The target is an MvdD-like pre-ATP grasp domain-containing protein from Ruminococcus flavefaciens, possibly a single domain of the full protein. Its site combines an exposed strand edge with neighbouring helices that carry both hydrophobic and charged side chains.

Target sequence: MSKILIITYSYDKTVDYIMKKFNHKADFFRFNVDLFSEYKVTISAVNWEIAHGNDTISKDTTTSIYYRKPAFPDTSEFEIEYRRMINSDILAIIYGLSQQLFQLLYGIQVQKQEN

The binder is a 126-residue nanobody, numbered sequentially along its chain rather than by an antibody scheme.

Starting design: EVQLVESGGGLVQPGGSLRLSCAASGRTSSINNMAWFRQAPGQEREFVAGINLNENLELYADSVRGRFTNSRDNSKNTLYLQMNSLRAEDTAVYYCAAFRTPNFLLAFRKDAVDYWGQGTLVTVSS

In silico complex, binder last:
């Protein structure tokens, strides 16, 4: 089953229009980055999966990725340093999804073989 | 100030399943990431699976992806590792690890662990 991953934000009206117009021709997975906490993201060096409710998309089922200008989640309840770290992780995940380079993230963990 | 106690290890046949538990106690509000590591005899301790306690983010070593699943209870004080389709190479002492850093993607290195458990032995043998 092939899907199109859309990396966007929840109030992106252009994506609303595209999905409504082409819903019968394409299977879309909408990843609203500003609502990051609604999704479950599972990562390994060779694969990734994003779930939203009963809907899922993975590296193996993704035929194309449509990148929009995603907005970050509201993190105002966290201290400023936590906000930076949360946003940094979100950016790295988006980069890995877009470039399909999660091997770099996993490889960082392996590089600590030198004491 | 944080203690981690693993349980659930044991002897199991290849293809079998086990569920490990890691109970966290003490000043657990400072913990943002948790993980399982394992160490086979004569080997370095290696990362198995990690979870972020604030977001729905999970990371798995490729050798266990699809077979092992992290989960936790609603209190966020107990981490579980469901291990399915066990193989002989999964035989190891399994350690729970906790991290104060909120950085998920850079956390899961053995030299960045803030708190270790004592370990629980898993033996997969026919």
């Amino acid at each position: 089953m092939s899907k199109i991953l859309i990396i966007t934000y929840s109030y992106d009206k252009t994506v609303d229009y595209i999905m409504k117009k082409f819903n019968h021709k394409a299977d879309f997975f909408r990843f609203n980055v500003d609502l990051f906490s609604e999704y479950k993201v599972t990562i390994s060096a060779v694969n990734w999966e994003i779930a939203h409710g009963n809907d899922t998309i993975s590296k193996d089922t993704t035929t194309s990725i449509y990148y929009r200008k995603p907005a970050f989640p509201d993190t105002s309840e966290f201290e400023i340093e936590y906000r930076r770290m949360i946003n940094s992780d979100i950016l790295a995940i988006i980069y890995g999804l877009s470039q399909q380079l999660f091997q770099l993230l996993y490889g960082i963990q392996v590089q600590k073989q030198e004491n | 100030e944080v203690q981690l106690v693993e349980s659930g290890g044991g002897l199991v046949q290849p293809g079998g399943s086990l569920r490990l538990s890691c109970a966290a106690s003490g000043r657990t509000s400072s913990i943002n990431n948790m993980a399982w590591f394992r160490q086979a005899p004569g080997q370095e301790r290696e990362f198995v699976a990690g979870i972020n306690l604030n977001e729905n983010l999970e990371l798995y070593a490729d050798s266990v992806r699809g077979r092992f699943t992290n989960s936790r209870d609603n209190s966020k004080n107990t981490l579980y590792l469901q291990m399915n389709s066990l193989r002989a190479e999964d035989t190891a002492v399994y350690y729970c690890a906790a991290f104060r850093t909120p950085n998920f993607l850079l956390a899961f290195r053995k030299d960045a662990v803030d708190y270790w458990g004592q370990g629980t032995l898993v033996t997969v043998s026919s």

All structures and effects on binding described here are computed, not measured. At the start, CDR2 and the adjoining framework pair with the target strand at V41 and I43, while CDR3 lies against the helices near target Y82, M85 and D89. Each candidate is made from, and compared with, the best design so far, called the working design.

L106V, in CDR3, is expected to leave affinity about the same. The leucine touches target I108, whereas the shorter valine has no steady partner, suggesting that this contact contributes little. The starting design remains the working design.

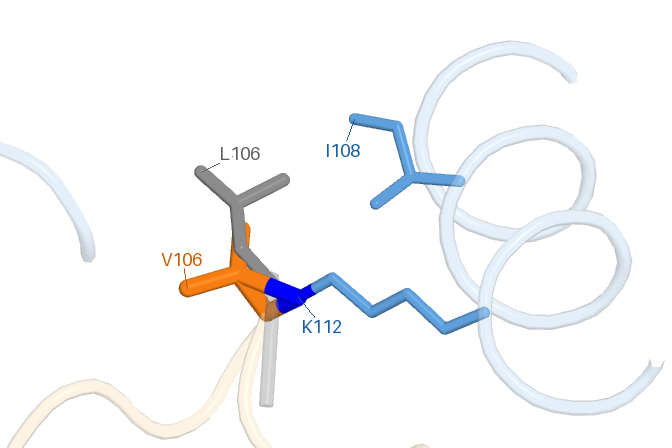
L106V near target I108 and K112, with the old side chain in gray, the new one in orange and target residues in blue. Only one of the repeated predictions is pictured each time, with dashes for its possible hydrogen bonds; the discussion ignores those that don't recur across predictions.

L105I, also in CDR3, is expected to reduce affinity. The leucine packs against target D89, A92 and L105, and its backbone hydrogen-bonds to D89. Isoleucine only grazes D89 and A92 and loses the bond, perhaps because branching close to the backbone fits poorly against the helix. Leucine stays.

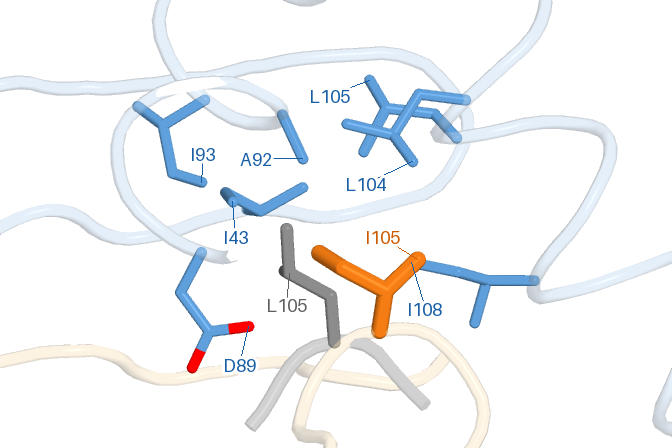
L105I among target D89, A92, I93 and L105.

With L59I in CDR2, no real change in affinity is expected. Both isomers rest on target I43, so this spot appears to tolerate either shape. The mutation is not kept.

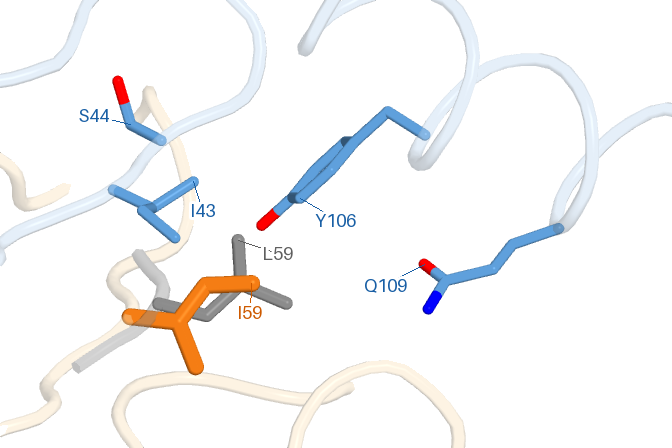
L59I beside target I43 and Y106.

N56Q, in CDR2, is expected to enhance affinity. The asparagine hydrogen-bonds to the backbone of target S37 and lies against K40. Glutamine instead bonds to the backbone of target F36 and Y39 and packs on F36, with the strand pairing to V41 intact. Its extra methylene probably brings the amide within reach of more backbone partners. This becomes the working design.

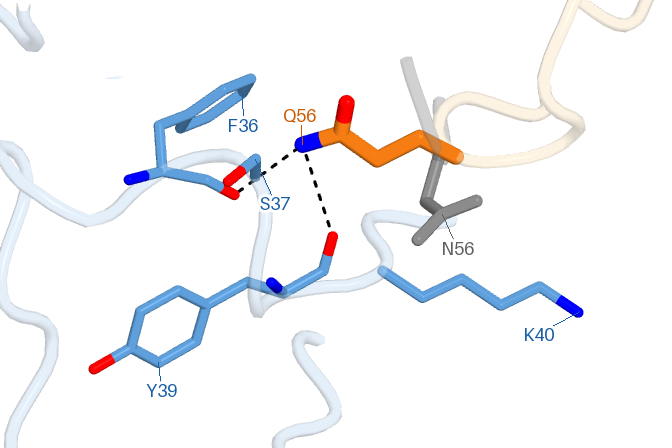
N56Q with target F36, S37, Y39 and K40.

N54G and Q56N together are expected to reduce affinity sharply. Position 56 returns to its earlier contacts, and binder L105 loses its backbone bond to target D89. Position 54 has no steady contact before or after. Glycine might loosen CDR2 on top of the loss of the glutamine, but it is not tested alone. Neither mutation is kept.

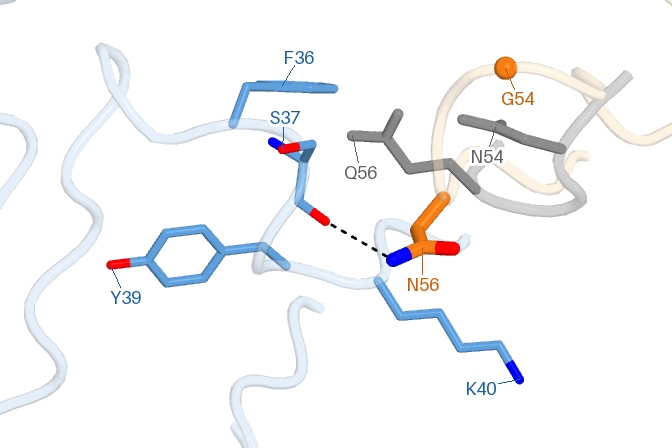
Q56N and N54G near target F36, S37, Y39 and K40.

Combining E55F in CDR2 with N103R in CDR3 is expected to enhance affinity. The glutamate hardly reaches target K40, whereas phenylalanine settles against target F36, S37 and I86, a largely hydrophobic patch. Arginine keeps the asparagine's contact with target M85 and adds a salt bridge to D89. The pose shifts: binder N54 meets target F78, and binder Q56 trades its bonds to target F36 and Y39 for one to S37. Either mutation could account for the gain, and both are carried forward.

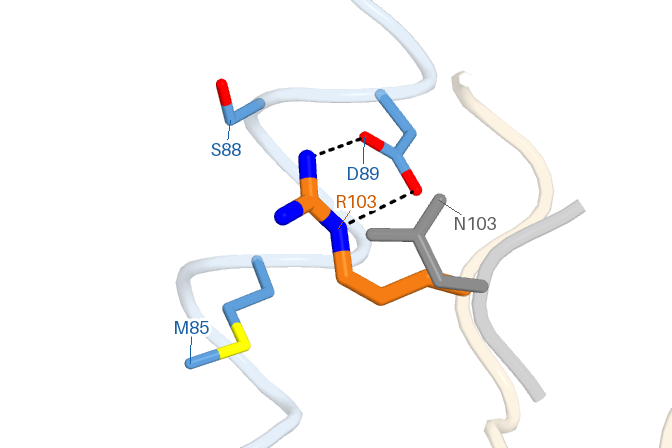
N103R with target M85, S88 and D89.

For F108H in CDR3, the expectation is enhanced affinity. The phenylalanine only brushes target Y106, but histidine packs against it. The pose moves again, bringing binder L59 onto target I43 and binder P102 onto M85, while binder F104 loses its packing on D89 and I93. The smaller, more polar ring may let the loop seat better. H108 joins the working design.

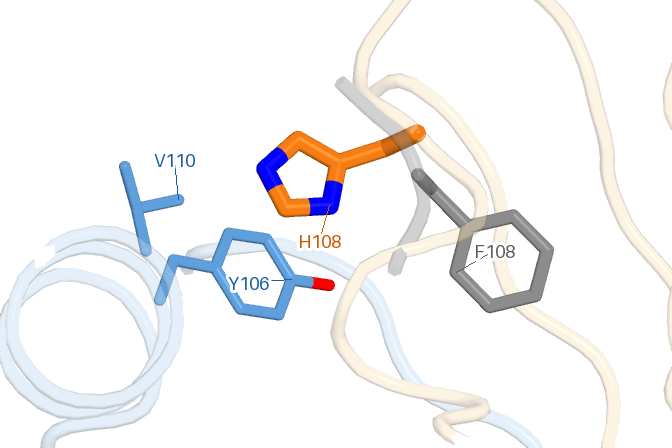
F108H next to target Y106 and V110.

E58W in CDR2 with F104Q in CDR3 is expected to reduce affinity greatly. Tryptophan preserves the strand pairing and lies over target K40 and T42, but gives up the glutamate's salt bridge to K40. Position 104 keeps its backbone bond to target D89, while binder L57 slips off target F36. The lost charge pair is a plausible cause, though removing the aromatic ring at 104 may also matter. Both are dropped.

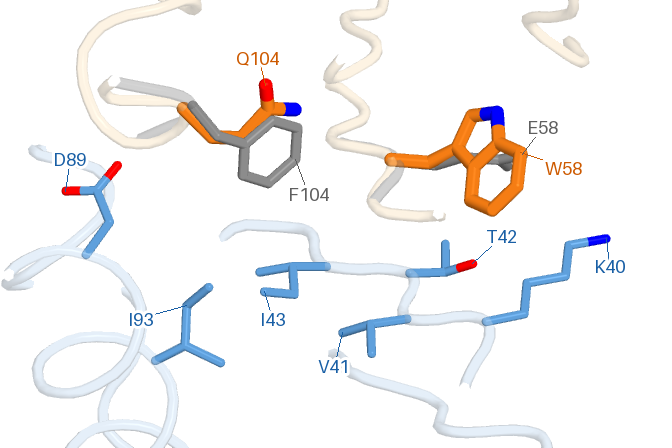
E58W and F104Q with target K40, V41, T42, I43 and D89.

The CDR3 pair P102W and F104I is expected to reduce affinity. The proline sits on target Y82 and M85, whereas tryptophan spreads over F78, Y82 and I86. Isoleucine retains the backbone bond to target D89 and also packs against it. The contacts do not explain the decline, and the working design stands.

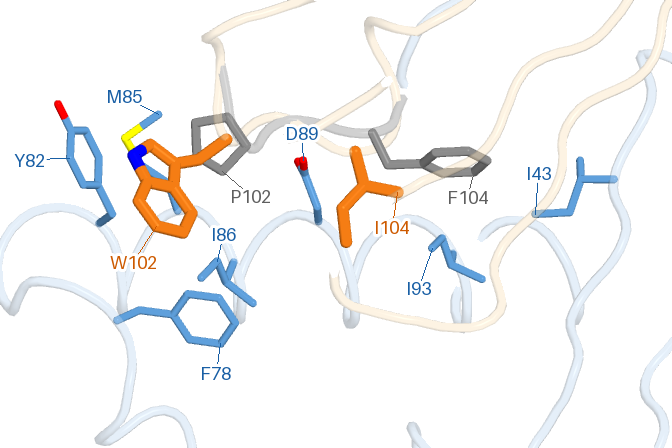
P102W and F104I with target F78, Y82, M85, I86 and D89.

Reduced affinity is expected from L105W with H108M, both in CDR3. Tryptophan keeps the leucine's packing on target D89 and I93 and extends to I43, F102 and Q109, but loses the backbone bond to D89. Methionine adds target V110 to the histidine's contact with Y106. Broader packing may not make up for the lost bond, although the two mutations cannot be separated. Neither is adopted.

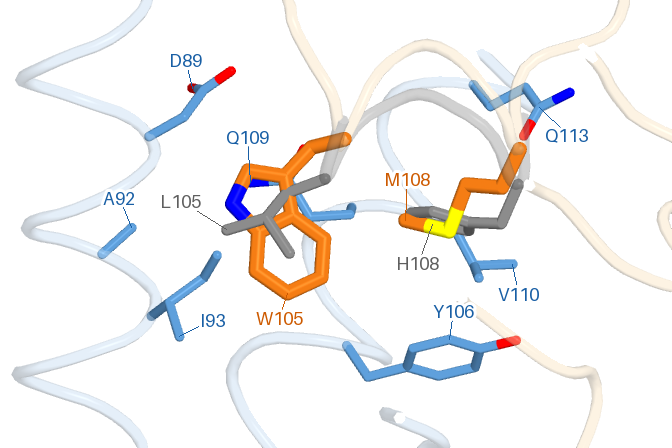
L105W and H108M with target D89, I93, Y106, Q109 and V110.

L57K in CDR2, paired with L105I, is expected to reduce affinity by a wide margin. Binder L57 nestles among target F36, V41 and I93. Lysine finds backbone hydrogen bonds at target F36 and Y39, but leaves I93 and brings a charge into a hydrophobic cluster. Isoleucine at 105 loses both I93 and the backbone bond to D89, and the pose shifts. L105I is already unfavorable alone, so both probably contribute. The two leucines stay.

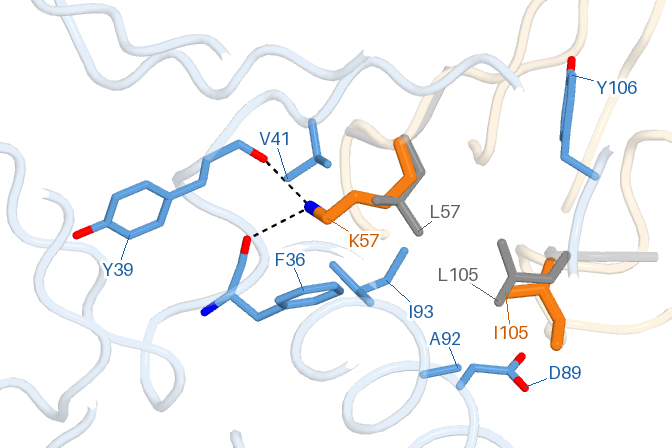
L57K and L105I with target F36, Y39, V41, D89 and I93.

L59M is expected to make little difference to affinity. Methionine covers target I43 and Y106 just as leucine does, again suggesting that several aliphatic shapes fit here. The working design is unchanged.

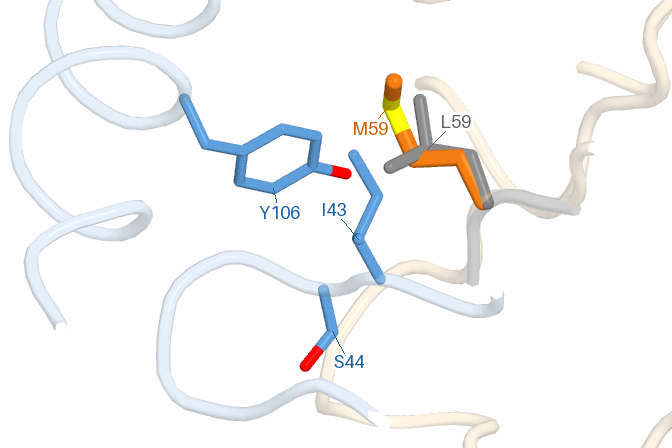
L59M against target I43 and Y106.

With N32Q in CDR1 and L106Q in CDR3, expected affinity holds roughly level. The longer amide at 32 turns a glancing contact with target Y82 into packing, while position 106 has no steady partner as either residue. Neither mutation is carried forward.

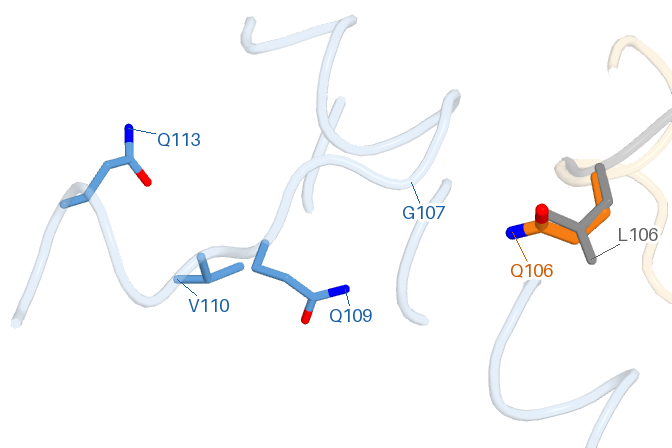
L106Q near target Q109, V110 and Q113.

P102R and D111S, both in CDR3, are expected to enhance affinity. Arginine makes only faint contact with target Y82 and M85, where the proline packs. The aspartate has no steady partner, and serine just skims target E114. The clearer gains lie elsewhere, as binder N32 packs on target Y82 and binder N52 and N54 hydrogen-bond to it. Replacing proline may let the loops resettle, and removing an acid near target E114 may ease repulsion, but neither effect is isolated. Both mutations enter the working design.

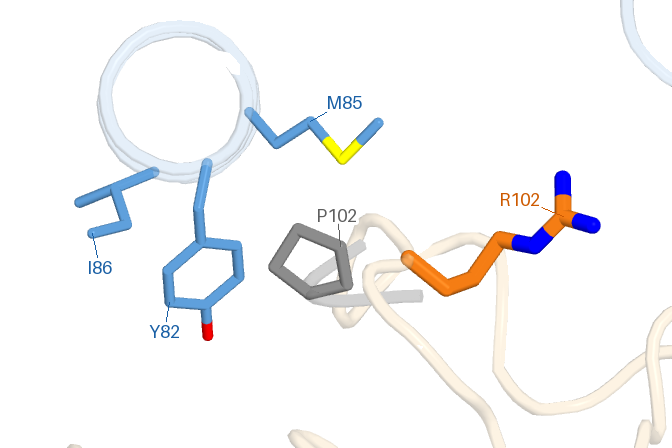
P102R near target Y82, M85 and I86.

F55D is expected to reduce affinity substantially. The phenylalanine by now lies against target F36, S37, F78 and I86. Aspartate exchanges all of that for a salt bridge to target K40, and binder N32 and N52 lose their hold on Y82. This single change suggests that covering the hydrophobic patch is worth much more than the new charge pair. F55 stays.

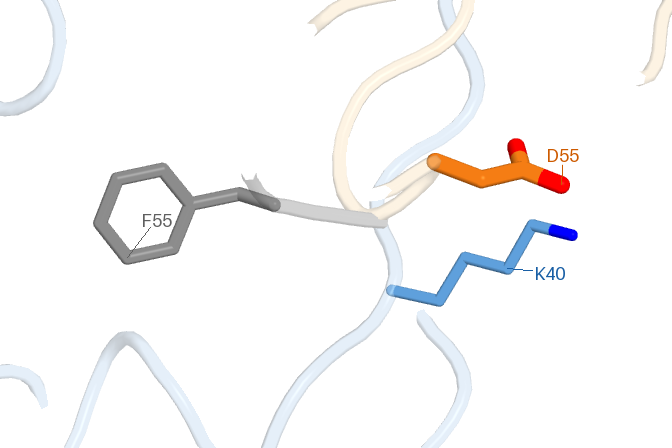
F55D with target K40, the old binder laid onto the new pose.

N52S, in CDR2, leaves expected affinity essentially unchanged. The shorter serine loses the asparagine's hydrogen bond to target Y82, so that bond seems dispensable on its own. The mutation is not retained.

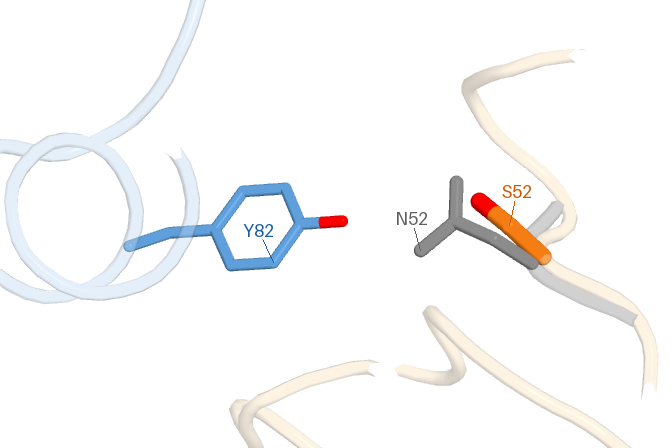
N52S beside target Y82.

L57F is expected to reduce affinity. The ring keeps the leucine's contacts with target V41 and I93 and gains I43, but loses F36. Hydrophobic character alone appears insufficient, and the larger, flat side chain probably fits the cluster less well. The working design keeps leucine.

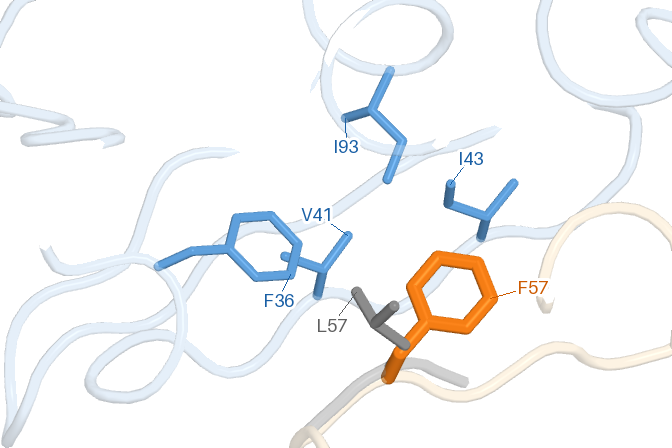
L57F among target F36, V41, I43 and I93.

For L57I, a reduction in affinity is expected. Isoleucine holds target F36 and I93 but misses V41. Like lysine and phenylalanine, it loses one of the leucine's three partners, which points to a need for close shape matching. It is not kept.

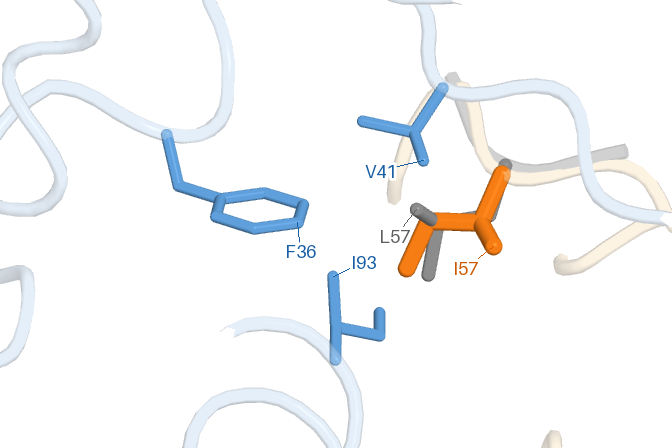
L57I among target F36, V41 and I93.

The best design overall carries E55F, N56Q, P102R, N103R, F108H and D111S. Its modelled interface is confident, and it is expected to enhance affinity greatly over the starting design.

Final design: EVQLVESGGGLVQPGGSLRLSCAASGRTSSINNMAWFRQAPGQEREFVAGINLNFQLELYADSVRGRFTNSRDNSKNTLYLQMNSLRAEDTAVYYCAAFRTRRFLLAHRKSAVDYWGQGTLVTVSS

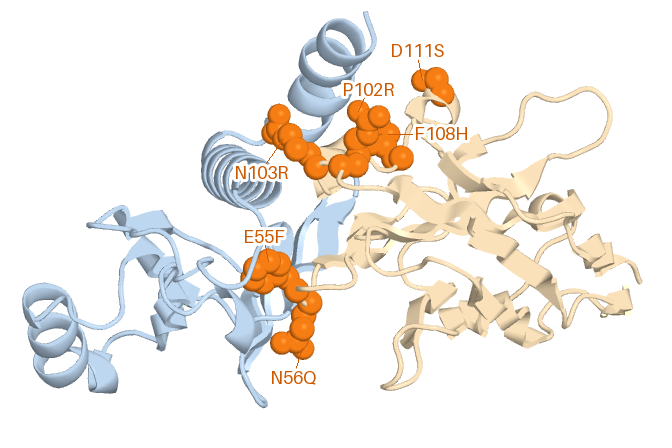
The final complex, with the target in pale blue, the binder in pale orange and side chains that differ from the start as orange spheres.

The predictions favor a binder that pairs its backbone with target V41 and I43 through positions 56, 58 and 60, and covers the hydrophobic surface alongside. That calls for phenylalanine at binder 55 against target F36, F78 and I86, and leucine at 57 to reach F36, V41 and I93 together. Glutamine is preferred to asparagine at 56. In CDR3, they favor leucine at 105, with its backbone bonded to target D89, and histidine at 108 against target Y106.

Salt bridges from binder E58 to target K40 and from binder R103 to target D89 look worth preserving, as does the R102 and S111 pair, although each is tested only alongside another mutation. Binder positions 52, 59 and 106 appear tolerant of the substitutions tried. The predictions argue against an acid at 55, isoleucine at 57 or 105, and phenylalanine or probably lysine at 57. Bulk for its own sake also looks unhelpful, since every candidate that introduces tryptophan is expected to reduce affinity even though the ring reaches more of the target.